Researcher: The target is ParE-like toxin domain-containing protein from Escherichia coli.
Target sequence: MNLTPELILPRHIPPARICARAREYLTAWAWGELRASCIQPHRRLVIRITPRWRLLSRDSGQRWHLMTHETYNTARRKK
Starting nanobody, numbered straight along the chain: QVQLVESGGGLVQPGRSLRLSCAASGYISDDSIKAWYRQAPGKQRELVASISPFFPPRYADSVKGRFTISRDNGKNTVYLQMNSLKPEDTAVYYCNVDIGRYWGQGTQVTVSS

Predicted structure:
């Protein structure tokens, strides 16, 4: 299940601190030390990095897109 | 383009040691996460060890106390010291850098009497 998460950065590179924290959180998730929120539809997982930054996976944690909260609200509605 | 080359695998008897190396060609950020995975025949790939500039190294329970991950940023290399090897450690070992982004081709480790 948590075989190998991949971090996918947005076109406009986030602040270095946010990228580093995303890597830390995905590493902890891969080790089973951090839980992701599960949202609908099936297989969508969310990790909240800060109030303004999210990691979203649409494939049960294989690929994780780093995005702003604003972008996340739009992206979560797409199927 | 970054290439990762693993080395140090081989056939050894139970109880022996091996040291795996993963050398990178090209730029790898010092902030990247480095990890070792392994895959035994017929099994899913599993995370064995990871090393980060932000956290102490982490290990799978099956290898704690026997395996040690380390890095040498000056040589752009990550290592896995494998002590007290068991037949259950038999697998292809893969180096991974930057959370799934760069992978080596793997090195075979076989532990058999």
Every structure and ranking discussed here is a model's opinion of the interface, not a laboratory measurement.

Researcher: Trial 1 puts F54Y + F55L + Y59G + I99M into the reference, which is the starting design. How does it rank?

Modeller: It ranks lower, so the reference stays. In CDR2, F54 lies against the target's A20 and E24, F55 against E24, and Y59 only grazes W31. In CDR3, I99 sits among the target's P5, R23 and L26. The variant has no trustworthy predicted placement, so its new contacts can't be read. Y59G does strip away a whole aromatic side chain, which may contribute, but four replacements share the result.

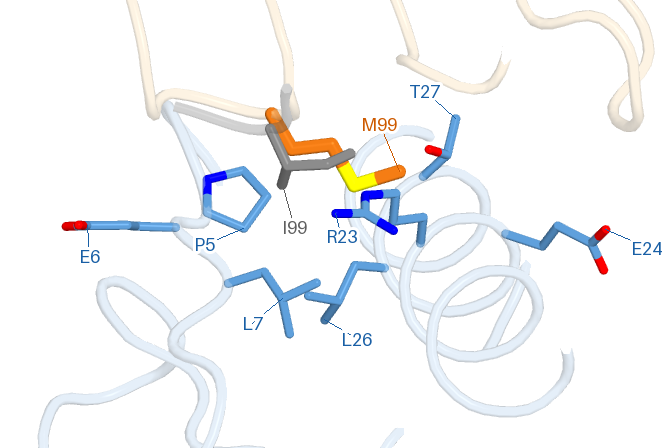
I99M laid onto the earlier pose, with the old side chain gray, the new one orange and target residues including P5, R23 and L26 blue. Here and below, any dashes link polar atoms that lie close in one sampled model; the text goes by what most predictions agree on, which may be fewer bonds.

Researcher: Trial 2 is I33K + F55A. What does a lysine do in CDR1?

Modeller: The pair ranks lower, and the reference is unchanged. I33 rests on the target's R23, and F55 covers E24. K33 would bring a positive charge towards the positive R23, so repulsion is a likely part of the problem. A55 also gives up most of the phenylalanine's surface, and the trial doesn't separate the two.

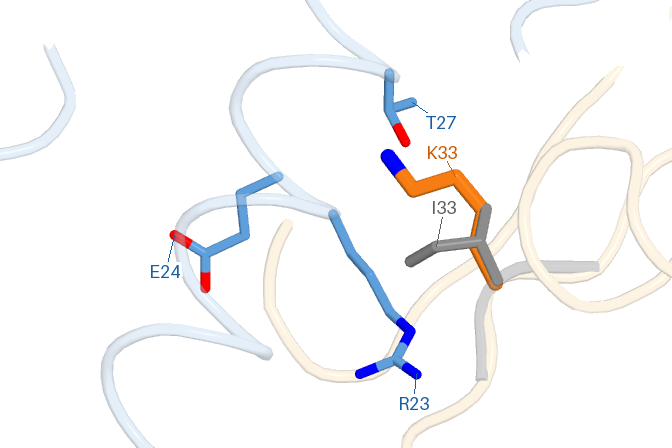
I33K laid onto the earlier pose, near target residues R23, E24 and T27.

Researcher: Trial 3 combines F54Y + R58K + D98L + I99V. Does it hold up?

Modeller: No, it ranks lower and is not carried forward. The reference has two salt bridges here: R58 in CDR2 with the target's E33, and D98 in CDR3 with its R23. K58 keeps the positive charge, but L98 has none to offer R23, which is a plausible weakness. Y54 and V99 changed too, and the model doesn't settle on a pose that would show their effects.

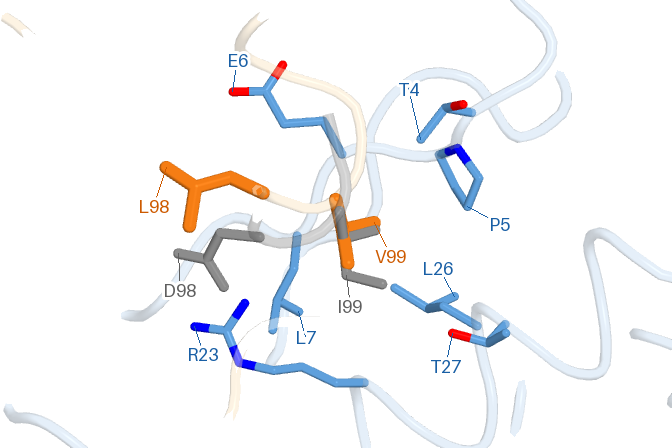
D98L + I99V beside target residues P5, R23 and L26.

Researcher: Trial 4 is R58V + I99R, which removes one arginine and adds another. What is the outcome?

Modeller: It ranks lower, leaving the reference in place. V58 cannot form the salt bridge that R58 makes with the target's E33. R99, meanwhile, replaces a nonpolar side chain that touches the target's P5, R23 and L26, and puts a positive charge near R23. Charge probably counts against both replacements, though neither is tested alone.

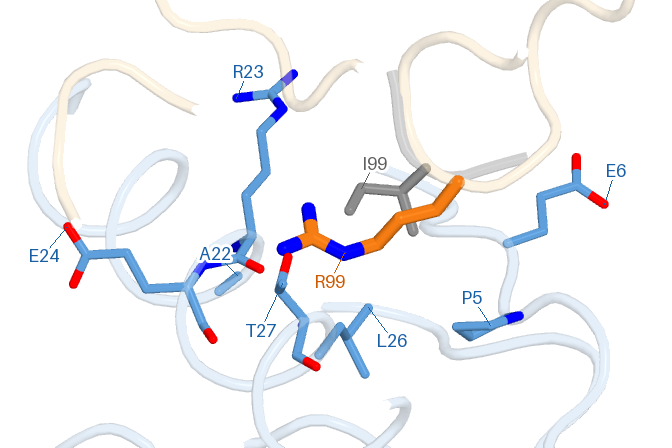
I99R laid onto the earlier pose, near target residues P5, R23 and L26.

Researcher: Trial 5 stays within CDR2: S50R + R58Y. How does that compare?

Modeller: This pair also ranks lower, and the reference stands. S50 is a small residue that touches the target's W31 and hydrogen-bonds to it. R58 lies against W31 and E33. Y58 is aromatic but uncharged, so the salt bridge with E33 goes, a likely cost. What R50 does is unclear, because the predicted pose isn't dependable.

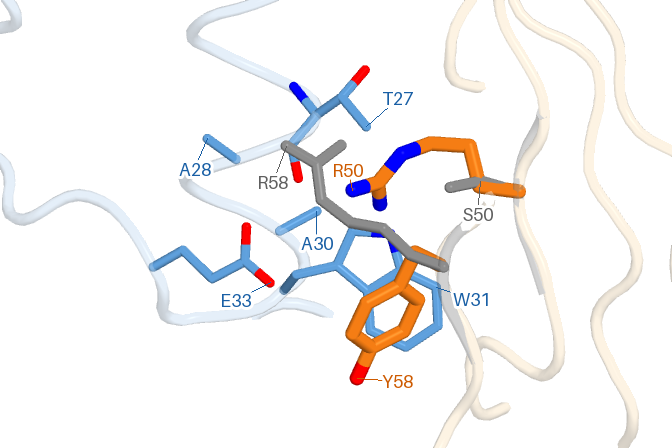
S50R + R58Y laid onto the earlier pose, near target residues W31 and E33.

Researcher: Trial 6 uses D31Y + I33A + S50Y + R58F. Do the extra aromatics help?

Modeller: Not in this combination, which ranks lower; the reference is kept. D31 merely brushes the target's R23 in CDR1, while I33 has firmer contact with it. A33 is much smaller, and F58 cannot pair with the target's E33. The lost charge at 58 is a reasonable suspect, but four replacements moved together and no reliable pose emerges.

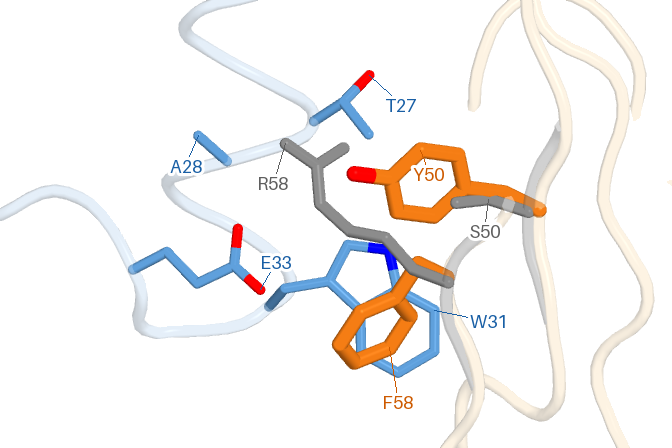
S50Y + R58F laid onto the earlier pose, near target residues W31 and E33.

Researcher: Trial 7 is F55M + G100S. Where does it land?

Modeller: It ranks level with the reference, which therefore stays. M55 only skims the target's E24, where F55 had solid contact. In CDR3, S100's side chain hydrogen-bonds to the backbone of the target's T4 and P5, and the residue also touches E6; G100 had little more than a brush with P5. I33 and I99 each add contact with T27. Gains at 100 may offset the thinner contact at 55, but that is only an inference.

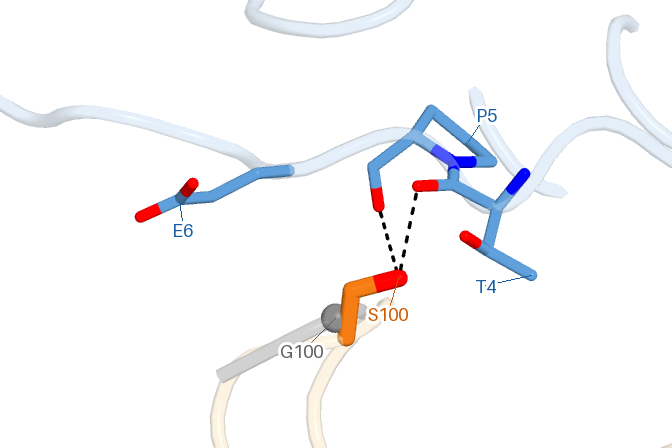
G100S beside target residues T4, P5 and E6.

Researcher: Trial 8 is F54L + I99L, two swaps between nonpolar residues. Is there any difference?

Modeller: Yes, the pair ranks higher and becomes the new reference. L99 keeps the contacts I99 had with the target's P5, R23 and L26. L54 still meets E24 but no longer leans on A20. Both positions stay nonpolar, yet the listed contacts don't explain the improvement, and the credit can't be divided.

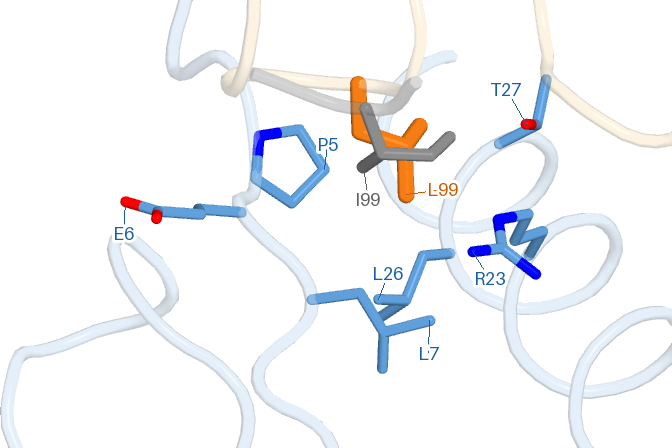
I99L beside target residues P5, R23 and L26.

Researcher: Trial 9 turns to CDR1 with D30S + D31I. How does it do?

Modeller: It ranks higher, so both replacements are carried forward. Position 30 has no steady target contact before or after. Position 31 changes more: D31 grazed R23, whereas I31 lies against the target's C19, A20 and R23. A nonpolar side chain probably suits C19 and A20 better than a charged one, although D30S arrived at the same time.

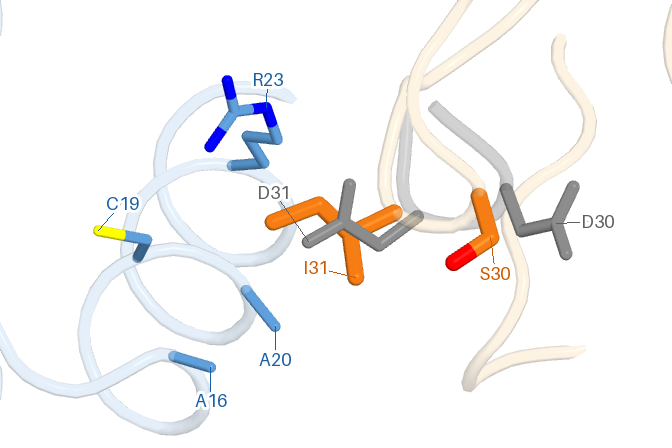
D30S + D31I beside target residues C19, A20 and R23.

Researcher: Trial 10 makes I31E + P53V + Y59L + D98N in that new reference. Does position 31 accept a charge again?

Modeller: The set ranks far lower, and the reference remains. E31 only skims the target's A20 and loses C19 and R23. N98 still touches R23, but without a charge it can't keep D98's salt bridge. V53 and L59 have the same slight contacts as before. Some contacts are gained, including L99 to L7 between backbones, while L99 leaves P5. Losing the charge pair at 98 is one likely cost among several.

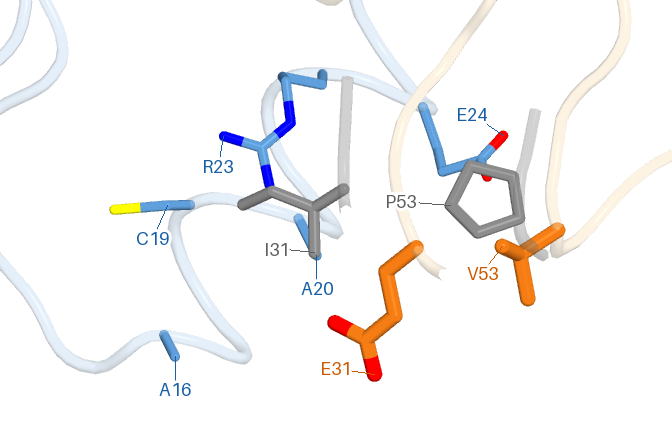
I31E + P53V near target residues C19, A20, R23 and E24.

Researcher: Trial 11 is smaller: S50L + D98N. What happens?

Modeller: It ranks far lower, with no change to the reference. Leucine's side chain cannot replace S50's hydrogen bond to the target's W31, and uncharged N98 cannot form the salt bridge with R23. Either loss could matter. The model offers no firm pose to weigh one against the other.

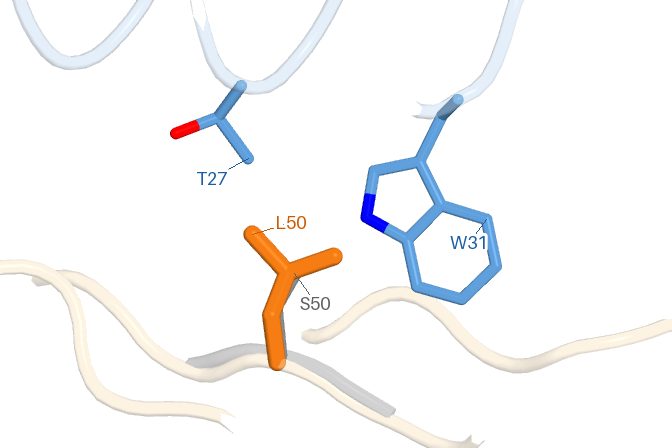
S50L laid onto the earlier pose, near target residues T27 and W31.

Researcher: Trial 12 is S50L + P53V + L54I + Y59L, all in CDR2. Does leucine at 50 fare better here?

Modeller: This set ranks far lower too, and the reference holds. S50's hydrogen bond to W31 is again at stake, and L50 has no polar side chain to restore it. L54 touches the target's E24 and hydrogen-bonds to it through its own backbone; whether I54 does so can't be judged without a dependable pose. P53 and Y59 made only light contact to begin with.

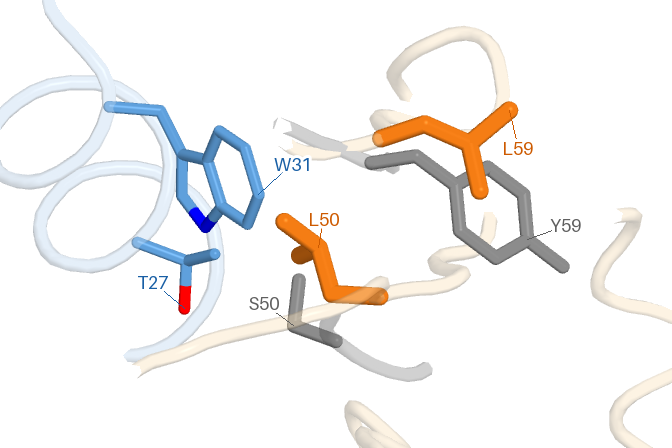
S50L + Y59L near target residues T27 and W31.

Researcher: Trial 13 is I31D + S32G in CDR1. How is it ranked?

Modeller: Lower than the reference, which is retained. D31 has no steady contact with the target, so I31's hold on C19, A20 and R23 disappears. G32 also loses the light touch S32 had on R23. The likeliest reason is the exchange of a nonpolar side chain for a charged one beside C19 and A20.

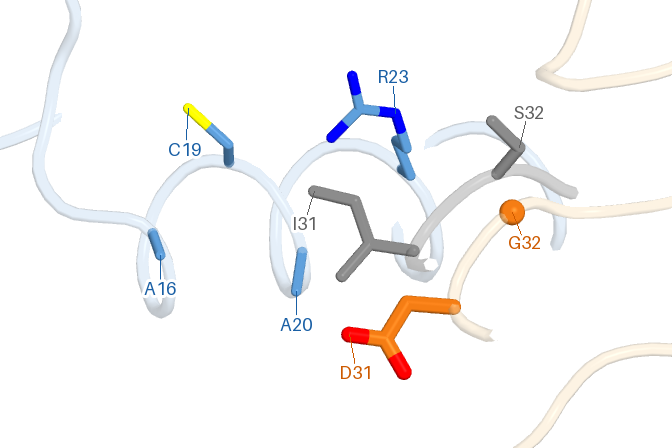
I31D + S32G near target residues C19, A20 and R23.

Researcher: Trial 14 is S32A + I33E. Could an acid at 33 pair with the target's R23?

Modeller: The prediction doesn't show that, and the design ranks far lower; the reference stays. E33 just grazes the target's T27 and loses the contact I33 had with R23. A32 touches R23 as lightly as S32 did, while neighboring I31 loses C19. The negative E33 may be unwelcome near the target's negative E24.

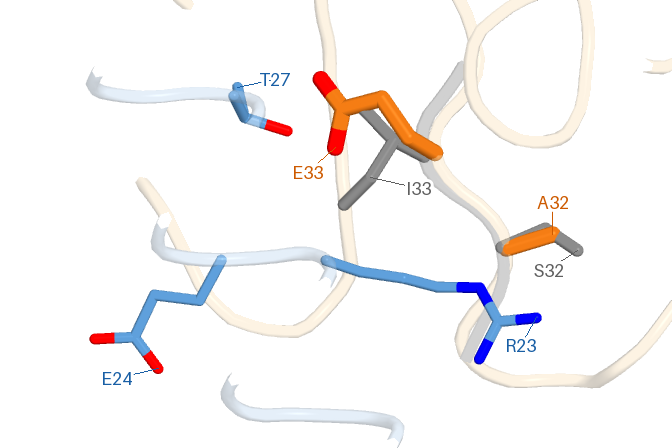
S32A + I33E near target residues R23, E24 and T27.

Researcher: Trial 15 is I31L + L54F, which keeps both positions nonpolar. Is that enough?

Modeller: Apparently not: it ranks far lower and is set aside. I31 touches the target's C19, A20 and R23, and L54 meets E24. Nonpolar character survives in both replacements, so polarity doesn't account for the drop. With no settled pose, the contacts don't either.

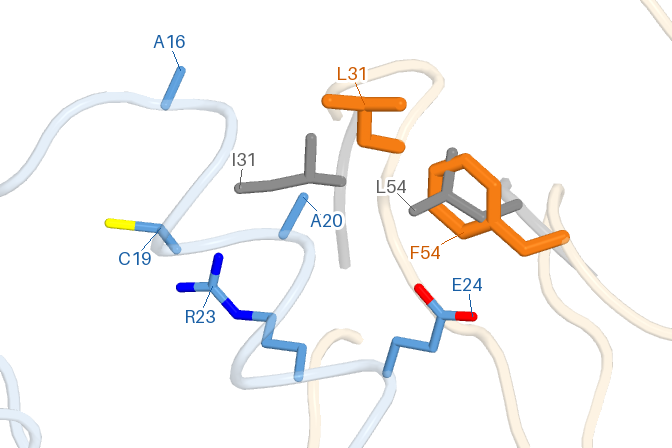
I31L + L54F near target residues C19, A20, R23 and E24.

Researcher: Trial 16 is I33L + Y59L. Does leucine work at 33?

Modeller: Not alongside Y59L: the pair ranks far lower, and the reference is kept. L33 meets the target's T27 instead of R23. I31 loses C19 and R23, and L99 loses P5. New contacts appear elsewhere, from E46 to N2 and from A60 to W31, for example. Leucine is as nonpolar as isoleucine, so simple chemistry doesn't explain the size of the fall.

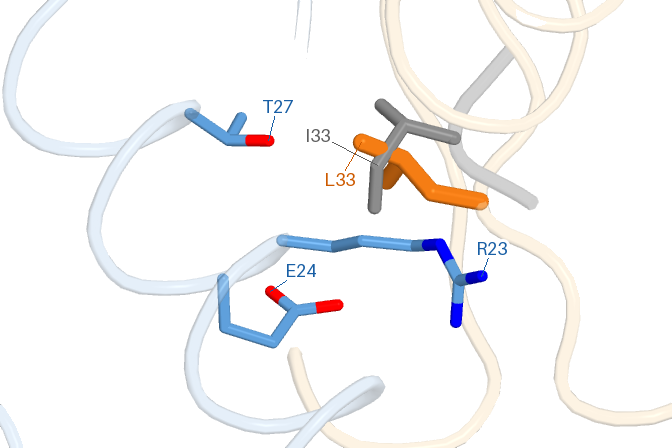
I33L near target residues R23, E24 and T27.

Researcher: Trial 17 is I31T + I33V + S52N + G100Y. What is the verdict?

Modeller: It ranks far lower, so none of it is carried forward. T31 is more polar than the isoleucine beside C19 and A20, a possible weakness. S52 hydrogen-bonds to the target's E24, and G100 lightly touches T4, P5 and E6. What N52 and the bulky Y100 do there remains unknown, since the predicted pose is unreliable.

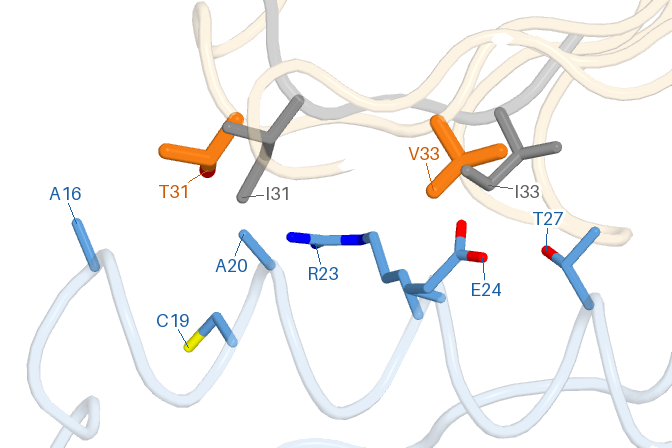
I31T + I33V near target residues C19, A20, R23 and T27.

Researcher: Trial 18 is S52G + P53S + F55E + G100N. How does this one rank?

Modeller: Far higher, and it becomes the new reference. G52 loses S52's hydrogen bond to the target's E24, but S53 makes one to E24 through its backbone. E55 keeps contact with E24 and adds a salt bridge with R21. N100 touches T4 and E6, and its backbone hydrogen-bonds with that of P5. L54 also reaches R21. The opposite charges of E55 and R21 offer the plainest partial reason, but no single replacement is isolated.

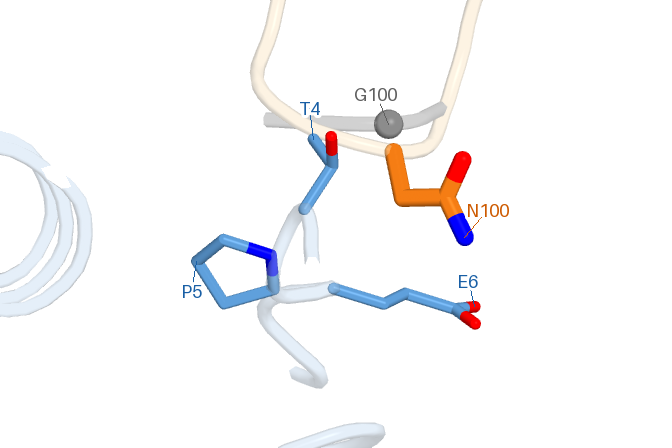
G100N beside target residues T4, P5 and E6.

Researcher: Trial 19 is I31M + S32W + S50N + D98G. Does it improve on that?

Modeller: No, it ranks far lower, and the reference stays. G98 has no side chain to form D98's salt bridge with the target's R23, which is a likely cost. M31, W32 and N50 also alter residues near C19, A20, R23 and W31, but without a credible pose their shares can't be told apart.

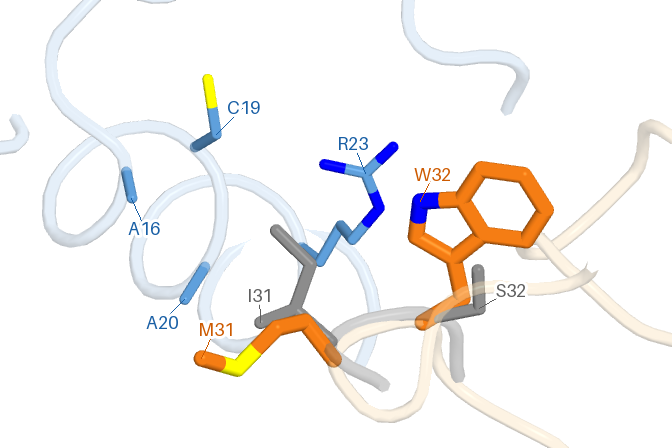
I31M + S32W laid onto the earlier pose, near target residues C19, A20 and R23.

Researcher: Which design leads overall?

Modeller: The one from trial 18, predicted to rank far higher than the start, with a confident interface.
Final sequence: QVQLVESGGGLVQPGRSLRLSCAASGYISSISIKAWYRQAPGKQRELVASIGSLEPPRYADSVKGRFTISRDNGKNTVYLQMNSLKPEDTAVYYCNVDLNRYWGQGTQVTVSS

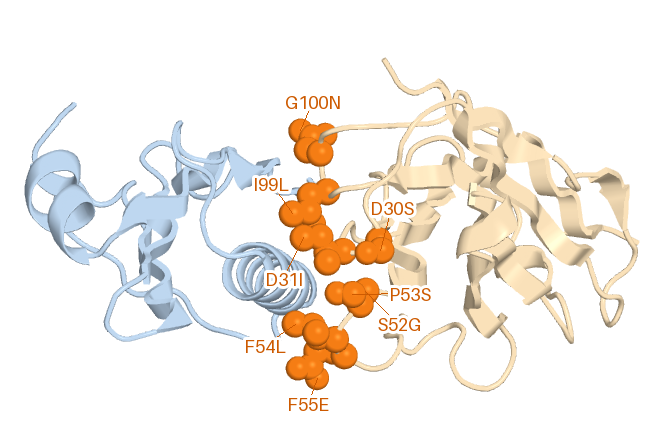
The whole final complex, with the target pale blue, the binder pale orange and the side chains that differ from the start as orange spheres.

Researcher: What does this target want from a binder?

Modeller: The predictions favor nonpolar side chains at 31, 33 and 99. I31 covers the target's C19, A20 and R23; I33 meets R23; L99 sits among P5, R23 and L26. Shape may matter as well, since leucine or methionine at 31 and leucine or valine at 33 appear only in lower-ranked combinations. Charged residues at these three positions do too, apart from the original D31.

Charges are favored where they meet their opposites: D98 with the target's R23, R58 with E33, and E55 with R21. Every set that neutralizes 98 or 58 ranks lower, though always with other replacements. R58K keeps its charge and still belongs to a lower-ranked set, so charge alone may not suffice.

At 50, the small, polar serine hydrogen-bonds to W31, and no substitute tried there ranks higher. L54 and S53 both reach E24 through their backbones. At 100, serine ranks level and asparagine belongs to the best set, while tyrosine appears in a far lower one. Framework residues Y37 and W103 meet T4, and L47 meets W31, but none of these was varied.

The advice, then, is to keep the nonpolar patch and the charge pairs, and to avoid like charges near R23. Most replacements were tested in company, so these are leanings, not rules.